# Antibody Fv design against a Fusobacteriales divergent AAA domain protein

Target sequence: MNNRIKFLVSSSENQYLERKSARIEPLDILKHLVAFANADGGSLVIGVEDNGEVTGFNTSKAHKIEEFKNISLVKLKDTPLLAKYEIFDVKNKNKEEDKILVISVEPVYDKVIKSYDNNVYF

Starting Fv, numbered sequentially along each chain: VH: EVKLEESGGGLVQPGGSLKLSCAASGFTVSDYDMSWVRQTPDKRLELVAATYWSGSETYYPDSVKGRFTISRDRAKNTLYLQMSSLKSEDTAMYYCTREDDQIIGAFDYWGQGTLVTVSA VL: DIVMTQSQKFMSTSVGDRVTVTCKASQNVDNLVAWYQQKPGQSPKGLIYSAKNRFSGVPDRFIGSGSGTDFTLTISNVQSGDLAEYFCQQSGGDPTTFGAGTKLELK

This is the structural model for those sequences.
């Protein structure tokens, strides 16, 4: 049973869990990943609206999953950020097969992590 | 009307095998997360097999891993539990269960159960 | 695995009473707890999902509450048909696990 998906979609957002629509610009996720690394880690779920609706990647104006994965690999390749990428099959709000992307970041305690723009996020 | 009907239970000797069936009606089994939950004689409930609706993931507890296999037959709209190397500890009522994606994390339908008795 | 503890195995009550069944998770499961009723010789039946929501057809005298680690099922105005075994279940972590049950008996 994949209770991890259920928890990630239905739990309250907190310092360890952030959800974003797949319509967000892929570059804009990097501040969240850096913030997790500088805090106590966390997970960013892409394809779920702030209100908990699963819109996935099939909704209009959604960016592709690979754009989100590739942006962090390219823009943060030289940082000591440890990220895990998981793609889950889901039913979206229209009862159609869709996907969500979960990016989990481990904390970095021995230095302050800067994003590609040289800013620090918490 | 949603129905789940288990069959295939019975008396078997230790080391034996059984294949349980769960015939579903009123819904398509491959559209839902499906599970087998057993209830031992002391009334304890234990998840013994689960399959995600997409088929991408299955779960088995260590107590049955390598011995039990969950599967589906879409054409027959049927869920299966293949059990092998059965032990006396596997004696239980076996329930087929469904999970609705709108009822998060709970089993909205249970079959009547099929009894498996493992005894020498 | 997340352990769901129902500390009372048996509870005695009378028709018309109010009874509270408790369930404690060994770690945070947010609101991802369900409650099931099982009468003798029957399959479990869903009562509550997501800690506080009733399944369709469940009378409003069944009240779920709690979040995090501490959960309760309250049965107000107990009826003779409510004399059954009650199980909590969590889905806040893998795998899904159940409490050992609480049997409600008429006194």
């Amino acid at each position: 049973m994949n209770n991890r998906i259920k928890f990630l979609v239905s739990s309250s957002e907190n310092q360890y869990l952030e959800r974003k629509s797949a319509r967000i610009e892929p570059l804009d996720i990097l501040k969240h990943l850096v913030a997790f690394a500088n805090a106590d880690g966390g997970s960013l779920v892409i394809g779920v609206e702030d209100n908990g609706e699963v819109t996935g990647f099939n909704t209009s104006k959604a960016h592709k999953i690979e754009e989100f994965k590739n942006i962090s690999l390219v823009k943060l390749k030289d940082t000591p950020l440890l990220a895990k990428y998981e793609i889950f099959d889901v039913k979206n709000k229209n009862k159609e097969e869709d996907k969500i992307l979960v990016i989990s970041v481990e904390p970095v305690y021995d230095k302050v992590i800067k994003s590609y723009d040289n800013n620090v996020y918490f | 009307e949603v129905k789940l009907e288990e069959s295939g239970g019975g008396l078997v000797q230790p080391g034996g095998s059984l294949k349980l069936s769960c015939a579903a009606s009123g819904f398509t089994v491959s559209d839902y997360d499906m599970s087998w939950v057993r209830q031992t004689p002391d009334k304890r409930l234990e998840l013994v097999a689960a399959t995600y609706w997409s088929g991408s993931e299955t779960y088995y507890p260590d107590s049955v891993k390598g011995r039990f296999t969950i599967s589906r037959d879409r054409a027959k709209n049927t869920l299966y539990l293949q059990m092998s190397s059965l032990k006396s500890e596997d004696t239980a009522m076996y329930y087929c269960t469904r999970e609705d994606d709108q009822i998060i994390g709970a089993f909205d339908y249970w079959g009547q159960g099929t009894l498996v008795t493992v005894s020498a | 695995d997340i352990v769901m503890t129902q500390s009372q195995k048996f509870m005695s009550t009378s028709v018309g009473d109010r009874v509270t069944v408790t369930c404690k998770a060994s770690q945070n499961v947010d609101n991802l707890v369900a409650w099931y009723q099982q009468k003798p010789g029957q399959s479990p039946k869903g009562l509550i999902y997501s800690a506080k929501n009733r399944f369709s057809g469940v009378p409003d005298r069944f009240i779920g509450s709690g979040s995090g680690t501490d959960f309760t099922l309250t049965i107000s105005n107990v009826q003779s048909g409510d004399l059954a075994e009650y199980f909590c279940q969590q889905s806040g972590g893998d795998p899904t696990t159940f409490g050992a049950g609480t049997k409600l008996e008429l006194k």

All structures and binding outcomes here are computed predictions, not measurements.

## 1. Heavy-chain D33T, S35P, S54I and light-chain P95L

Heavy-chain Asp33 rests against target Met1 and forms a salt bridge with Lys6; the other three residues only graze the target. With these changes, predicted binding suffers badly. No reliable pose emerges. Lost charge pairing or backbone strain from the new proline could be responsible, but neither is isolated.

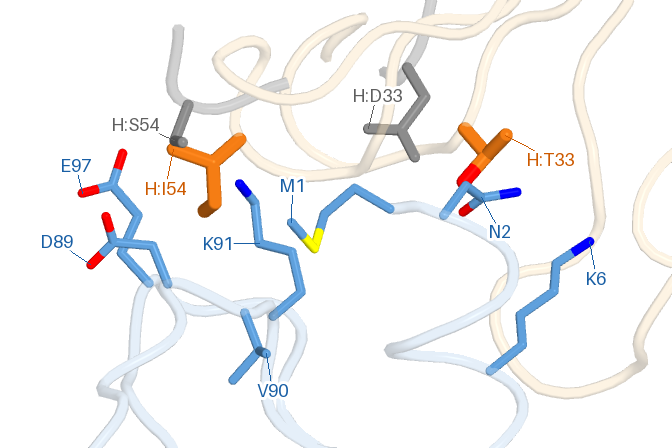
Heavy-chain S54I and D33T near target Met1, Lys6 and Asp89, with old side chains gray, new ones orange and target residues blue. These views use one predicted model apiece and draw its polar contacts as dashes; a bond that most other predictions lack is treated as absent in the text.

## 2. Light-chain D30Y

Light-chain Asp30 lies against target Phe7 and Ser11, hydrogen bonding to the serine. All told, the mutant is predicted to bind more weakly. Its placement is uncertain; in this setting, the ring may not make up for the aspartate's hydrogen bond.

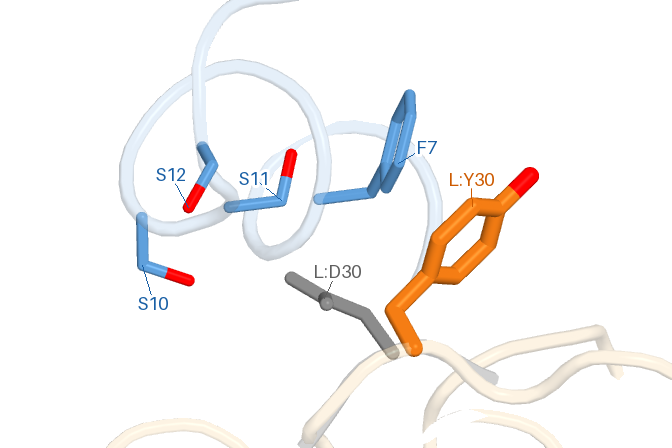
Light-chain D30Y beside target Phe7 and Ser11.

## 3. Heavy-chain Y52Q, S54P and light-chain L32F

Heavy-chain Tyr52 contacts target Asn2, Ile5 and Asp89, hydrogen bonding to the Asp89 backbone, while Ser54 skims Asp89. Light-chain Leu32 meets target Phe7. The mutant is expected to engage the target far less tightly than the baseline. It has no dependable pose, though glutamine plausibly offers too little nonpolar surface at position 52.

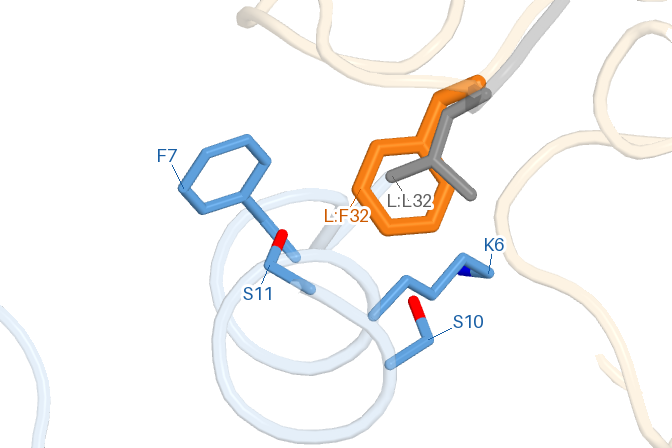
Light-chain L32F near target Phe7 and Ser10, overlaid on the baseline pose.

## 4. Heavy-chain D33W, Y52D, S54R and light-chain S91R

Heavy-chain Asp33 pairs with target Lys6, Tyr52 spans Asn2, Ile5 and Asp89, and Ser54 brushes Asp89. Light-chain Ser91 grazes target Asn3. These changes seem to leave predicted affinity lower. The pose is unresolved, but an aspartate at 52 could repel target Asp89, and tryptophan could crowd Met1.

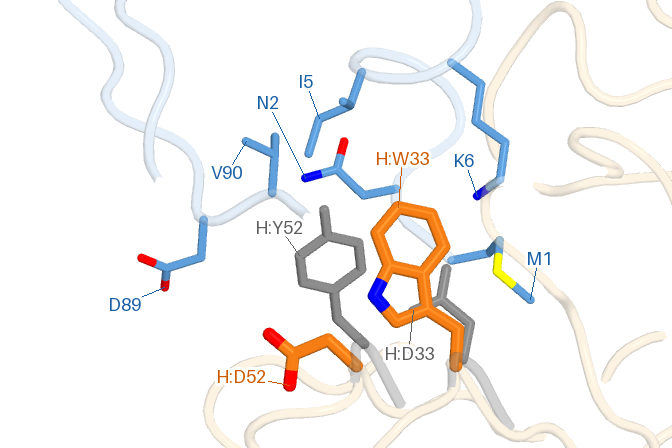
Heavy-chain D33W and Y52D near target Met1, Lys6 and Asp89, overlaid on the baseline pose.

## 5. Heavy-chain Y52N and light-chain G92S, T96Y

Heavy-chain Tyr52 again starts against target Asn2, Ile5 and Asp89. Light-chain Gly92 skims target Phe7, and Thr96 hydrogen bonds to Asn3. If these changes are made, binding is predicted to be poorer. No trustworthy pose results. Smaller polar residues may suit position 52 poorly, although the light-chain changes could equally be responsible.

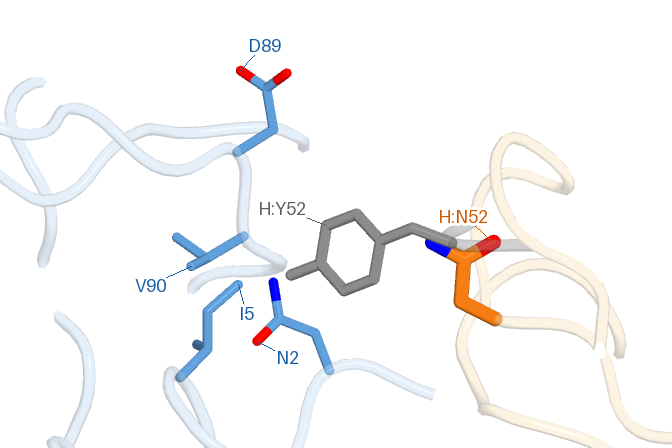
Heavy-chain Y52N beside target Asn2, Ile5 and Asp89.

## 6. Heavy-chain Y32E, Q102L, I103P

Heavy-chain Tyr32 and Ile103 have no steady target contact, and Gln102 only brushes target Lys95. Against the baseline, the mutant's computed binding is better, and all three changes carry forward.

Glu32 forms a salt bridge with target Lys91, as heavy-chain Asp101 now does too. Leu102 nestles against target Lys6 and Val9, while Pro103 contacts Gly52 and makes a backbone hydrogen bond to Ser10. Heavy-chain Gly105 gains a backbone bond to target Lys6, and light-chain Leu32 reaches Ser10. Added charge pairing and a better-seated CDR-H3 probably outweigh the loss of heavy-chain Asp33's salt bridge and Tyr52's Ile5 contact and Asp89 bond. The credit cannot be divided.

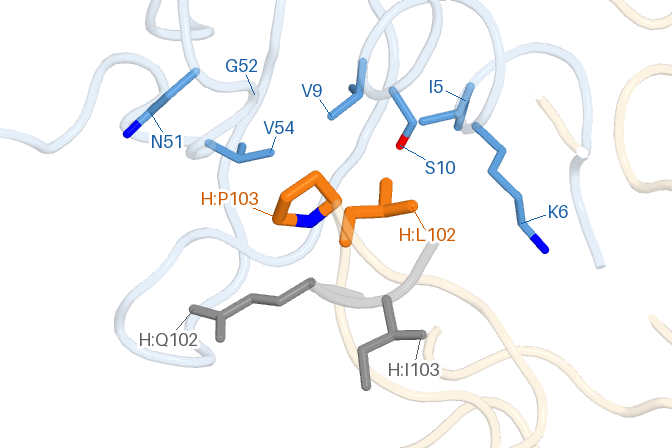
Heavy-chain Q102L and I103P near target Lys6, Val9, Ser10 and Gly52, with the old binder overlaid on the new pose.

## 7. Heavy-chain G105Y

Heavy-chain Gly105 hydrogen bonds through its backbone to target Lys6. With G105Y, modelled binding suffers. The tyrosine lies against Lys6 and Ser10, but that bond disappears. Heavy-chain Leu102 trades target Lys6 and Val9 for Val54 and Lys95, and Pro103 loses its Ser10 bond. The added bulk appears to unseat the loop.

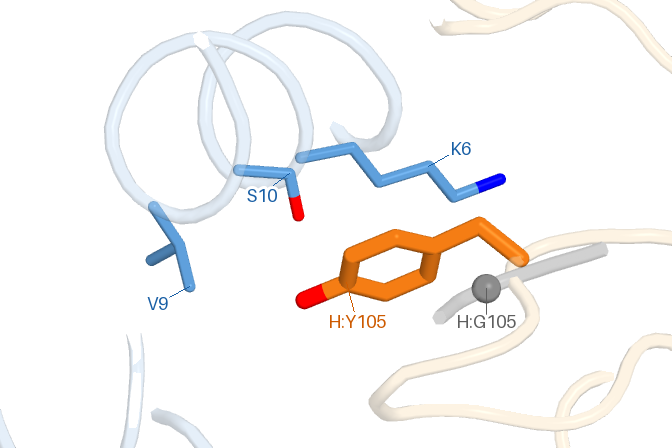
Heavy-chain G105Y beside target Lys6, Val9 and Ser10.

## 8. Heavy-chain Y52M, W53F, S54T and light-chain D30Y

Heavy-chain Tyr52 now touches target Met1 and bonds to its backbone, Trp53 covers Asp89, Val90, Lys91 and Glu97, and Ser54 has no steady contact. Light-chain Asp30 meets target Phe7 and Ser11. All told, the mutant is predicted to bind more strongly and becomes the baseline.

Phe53 keeps all four contacts, suggesting that a single ring suffices, while Met52 and Thr54 touch only lightly. Light-chain Tyr30 rests on target Phe7, its neighbor Asn31 gains a bond to the Ser12 backbone, and heavy-chain Ala50 contacts Met1. D30Y alone was unfavorable earlier, so it either depends on context or is offset by the other changes.

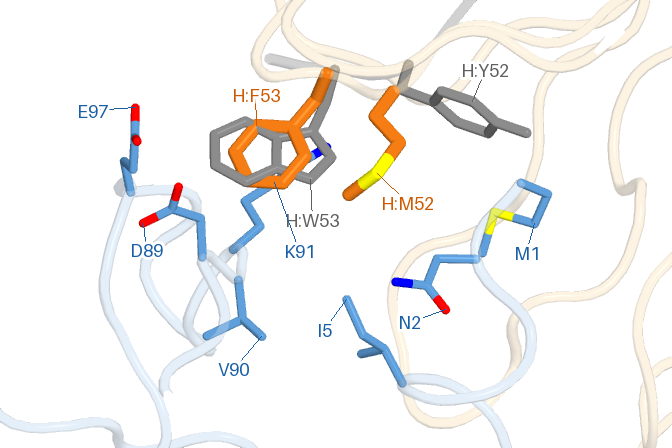
Heavy-chain W53F and Y52M near target Met1, Asp89, Val90, Lys91 and Glu97.

## 9. Light-chain F55L

Light-chain Phe55, in CDR-L2, makes no steady target contact. The binder bearing F55L is predicted to engage the target more tightly, and the change is kept. Leucine makes no steady contact either, and heavy-chain Ala50 loses target Met1, so the contacts do not explain the gain.

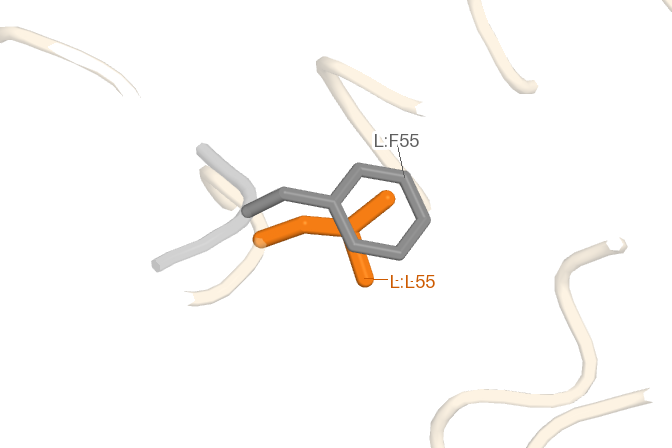
Light-chain F55L, with no target residue close enough to draw.

## 10. Heavy-chain E57Q, L102I, P103Q and light-chain Y30D

Heavy-chain Glu57 grazes target Asn2, Leu102 contacts Met1, Lys6 and Val9, and Pro103 meets Ser10 and Gly52. Light-chain Tyr30 lies on target Phe7. These changes appear to leave computed affinity much lower.

All four new residues gain contacts: Gln57 with target Met1, Ile102 with Ile5 and Ser10, Gln103 with the Glu53 backbone, and Asp30 with Ser11 and Ser12. However, heavy-chain Asp33, Glu99 and position 102 stop resting on Met1, and Asp101 loses its Lys91 salt bridge. Those losses, perhaps with the loss of proline's rigidity, seem to matter more.

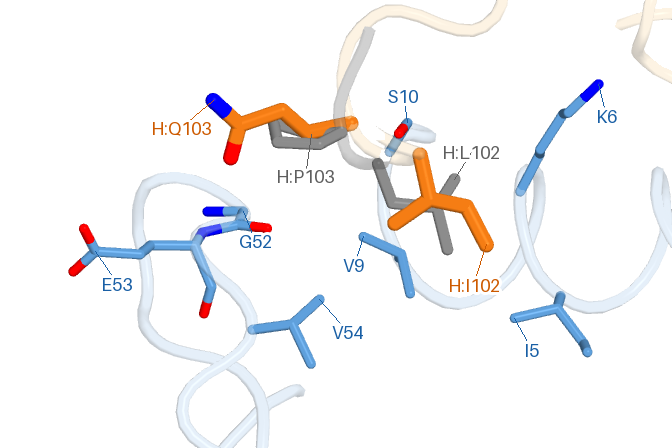
Heavy-chain L102I and P103Q near target Ile5, Val9, Ser10 and Glu53.

## 11. Heavy-chain F53D, D101Y, P103S and light-chain T96I

Heavy-chain Phe53 covers the target patch around Val90, Asp101 pairs with Lys91 and Lys95, and Pro103 bonds to Ser10. Light-chain Thr96 bonds to target Asn3. If these changes are made, binding is expected to be far poorer. No convincing pose remains. Tyrosine cannot form the salt bridges, and Asp53 may be repelled by target Asp89 and Glu97.

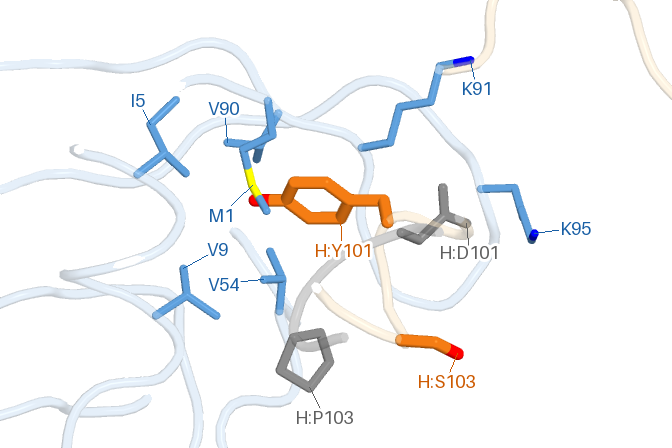
Heavy-chain D101Y and P103S near target Val9, Lys91 and Lys95.

## 12. Heavy-chain D33R, F53D, L102Y

Heavy-chain Asp33 touches target Met1, Phe53 covers the Val90 patch, and Leu102 sits against Met1, Lys6 and Val9. Compared with the baseline, predicted binding is much worse. The pose is uncertain, but Arg33 near target Lys6 and Asp53 near Asp89 would both bring like charges together, and Tyr102 may be too large.

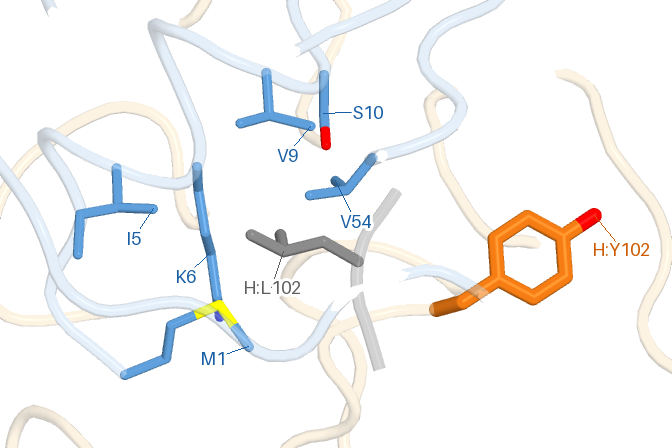
Heavy-chain L102Y near target Met1, Lys6 and Val9, overlaid on the baseline pose.

## 13. Light-chain S91L

Light-chain Ser91 lightly touches target Asn3 and Lys6. With S91L, predicted binding suffers. Leucine presses against Lys6, but light-chain Thr96 loses its Asn3 bond and heavy-chain Asp33 its Met1 contact. The larger side chain probably displaces these neighboring interactions.

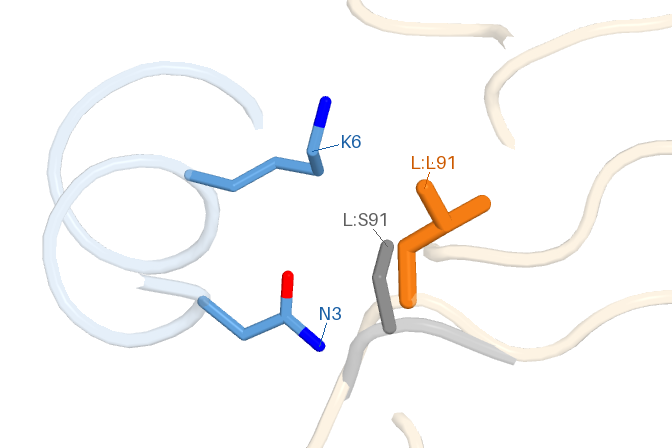
Light-chain S91L beside target Asn3 and Lys6.

## 14. Heavy-chain F53I, D101E and light-chain G93S

Heavy-chain Phe53 lies across the target's Val90 patch, and Asp101 bridges Lys91 and Lys95. Light-chain Gly93 makes a backbone bond to target Asn3. All told, the mutant is predicted to bind far more weakly. It finds no reliable pose. Hydrophobicity and charge are preserved, which suggests that shape matters at one or more of these positions.

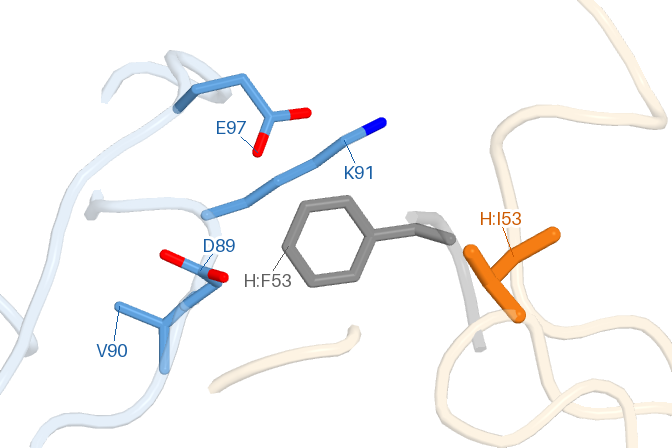
Heavy-chain F53I beside target Asp89, Val90, Lys91 and Glu97.

## 15. Heavy-chain T58K

Heavy-chain Thr58 has no steady target contact. The binder bearing T58K is expected to engage the target about as tightly as the baseline, which stays unchanged. Lysine also makes no steady contact, so its charge probably has little to act on.

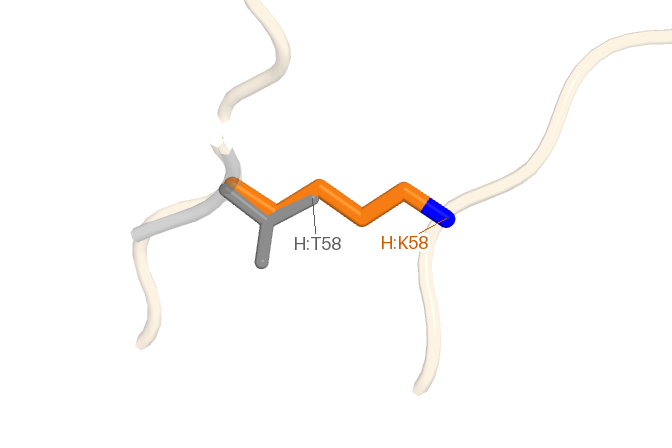
Heavy-chain T58K, with no target residue near enough to show.

## 16. Heavy-chain P103L and light-chain L32R, T96R

Heavy-chain Pro103 meets target Ser10 and Gly52. Light-chain Leu32 contacts target Phe7, Ser10 and Ser11, and Thr96 bonds to Asn3. These changes appear to leave predicted affinity far lower. No dependable pose emerges; two bulky positive residues may fit poorly against a helix bearing Lys6 and Phe7.

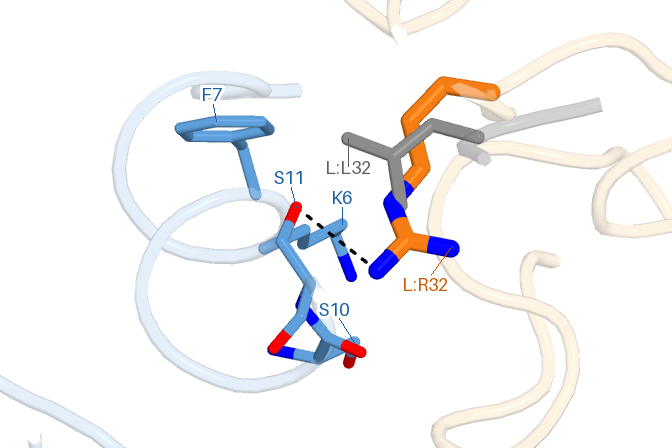
Light-chain L32R beside target Lys6, Phe7, Ser10 and Ser11.

## What the predictions favor

The best design is mutant 9, combining heavy-chain Y32E, Y52M, W53F, S54T, Q102L and I103P with light-chain D30Y and F55L. Its interface is confidently modelled, and its predicted binding is far better than the starting design's.

Final sequence: VH: EVKLEESGGGLVQPGGSLKLSCAASGFTVSDEDMSWVRQTPDKRLELVAATMFTGSETYYPDSVKGRFTISRDRAKNTLYLQMSSLKSEDTAMYYCTREDDLPIGAFDYWGQGTLVTVSA VL: DIVMTQSQKFMSTSVGDRVTVTCKASQNVYNLVAWYQQKPGQSPKGLIYSAKNRLSGVPDRFIGSGSGTDFTLTISNVQSGDLAEYFCQQSGGDPTTFGAGTKLELK

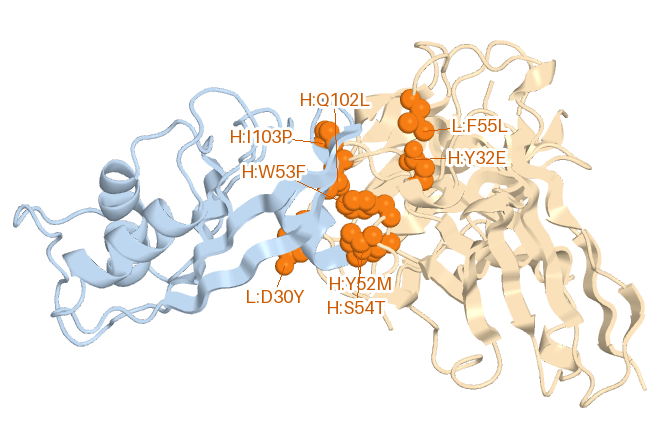
The final complex, with the target pale blue, the binder pale orange and changed side chains as orange spheres.

The predictions favor acidic residues facing the target's lysines: heavy-chain Glu32 and Asp101 for Lys91, Asp101 also for Lys95, and Glu99 for Lys6. They favor an aromatic ring at heavy-chain 53 over the Val90 patch, leucine at 102 against Met1, Lys6 and Val9, and proline at 103 and glycine at 105 for backbone bonds to Ser10 and Lys6.

Light-chain Tyr30 and Leu32 give target Phe7 nonpolar cover, Asn31 bonds to the Ser12 backbone, and the small or polar Gly93, Asp94 and Thr96 hydrogen bond to Asn3. Light-chain Leu55 helps for reasons the contacts leave open.

The clearest thing to avoid is bulk at heavy-chain 105 or light-chain 91, where new contacts cost existing ones. Mutants with polar replacements at heavy-chain 52, no ring at 53, or arginine near the target's first helix also fare poorly in the predictions, though these changes always come in combination with others.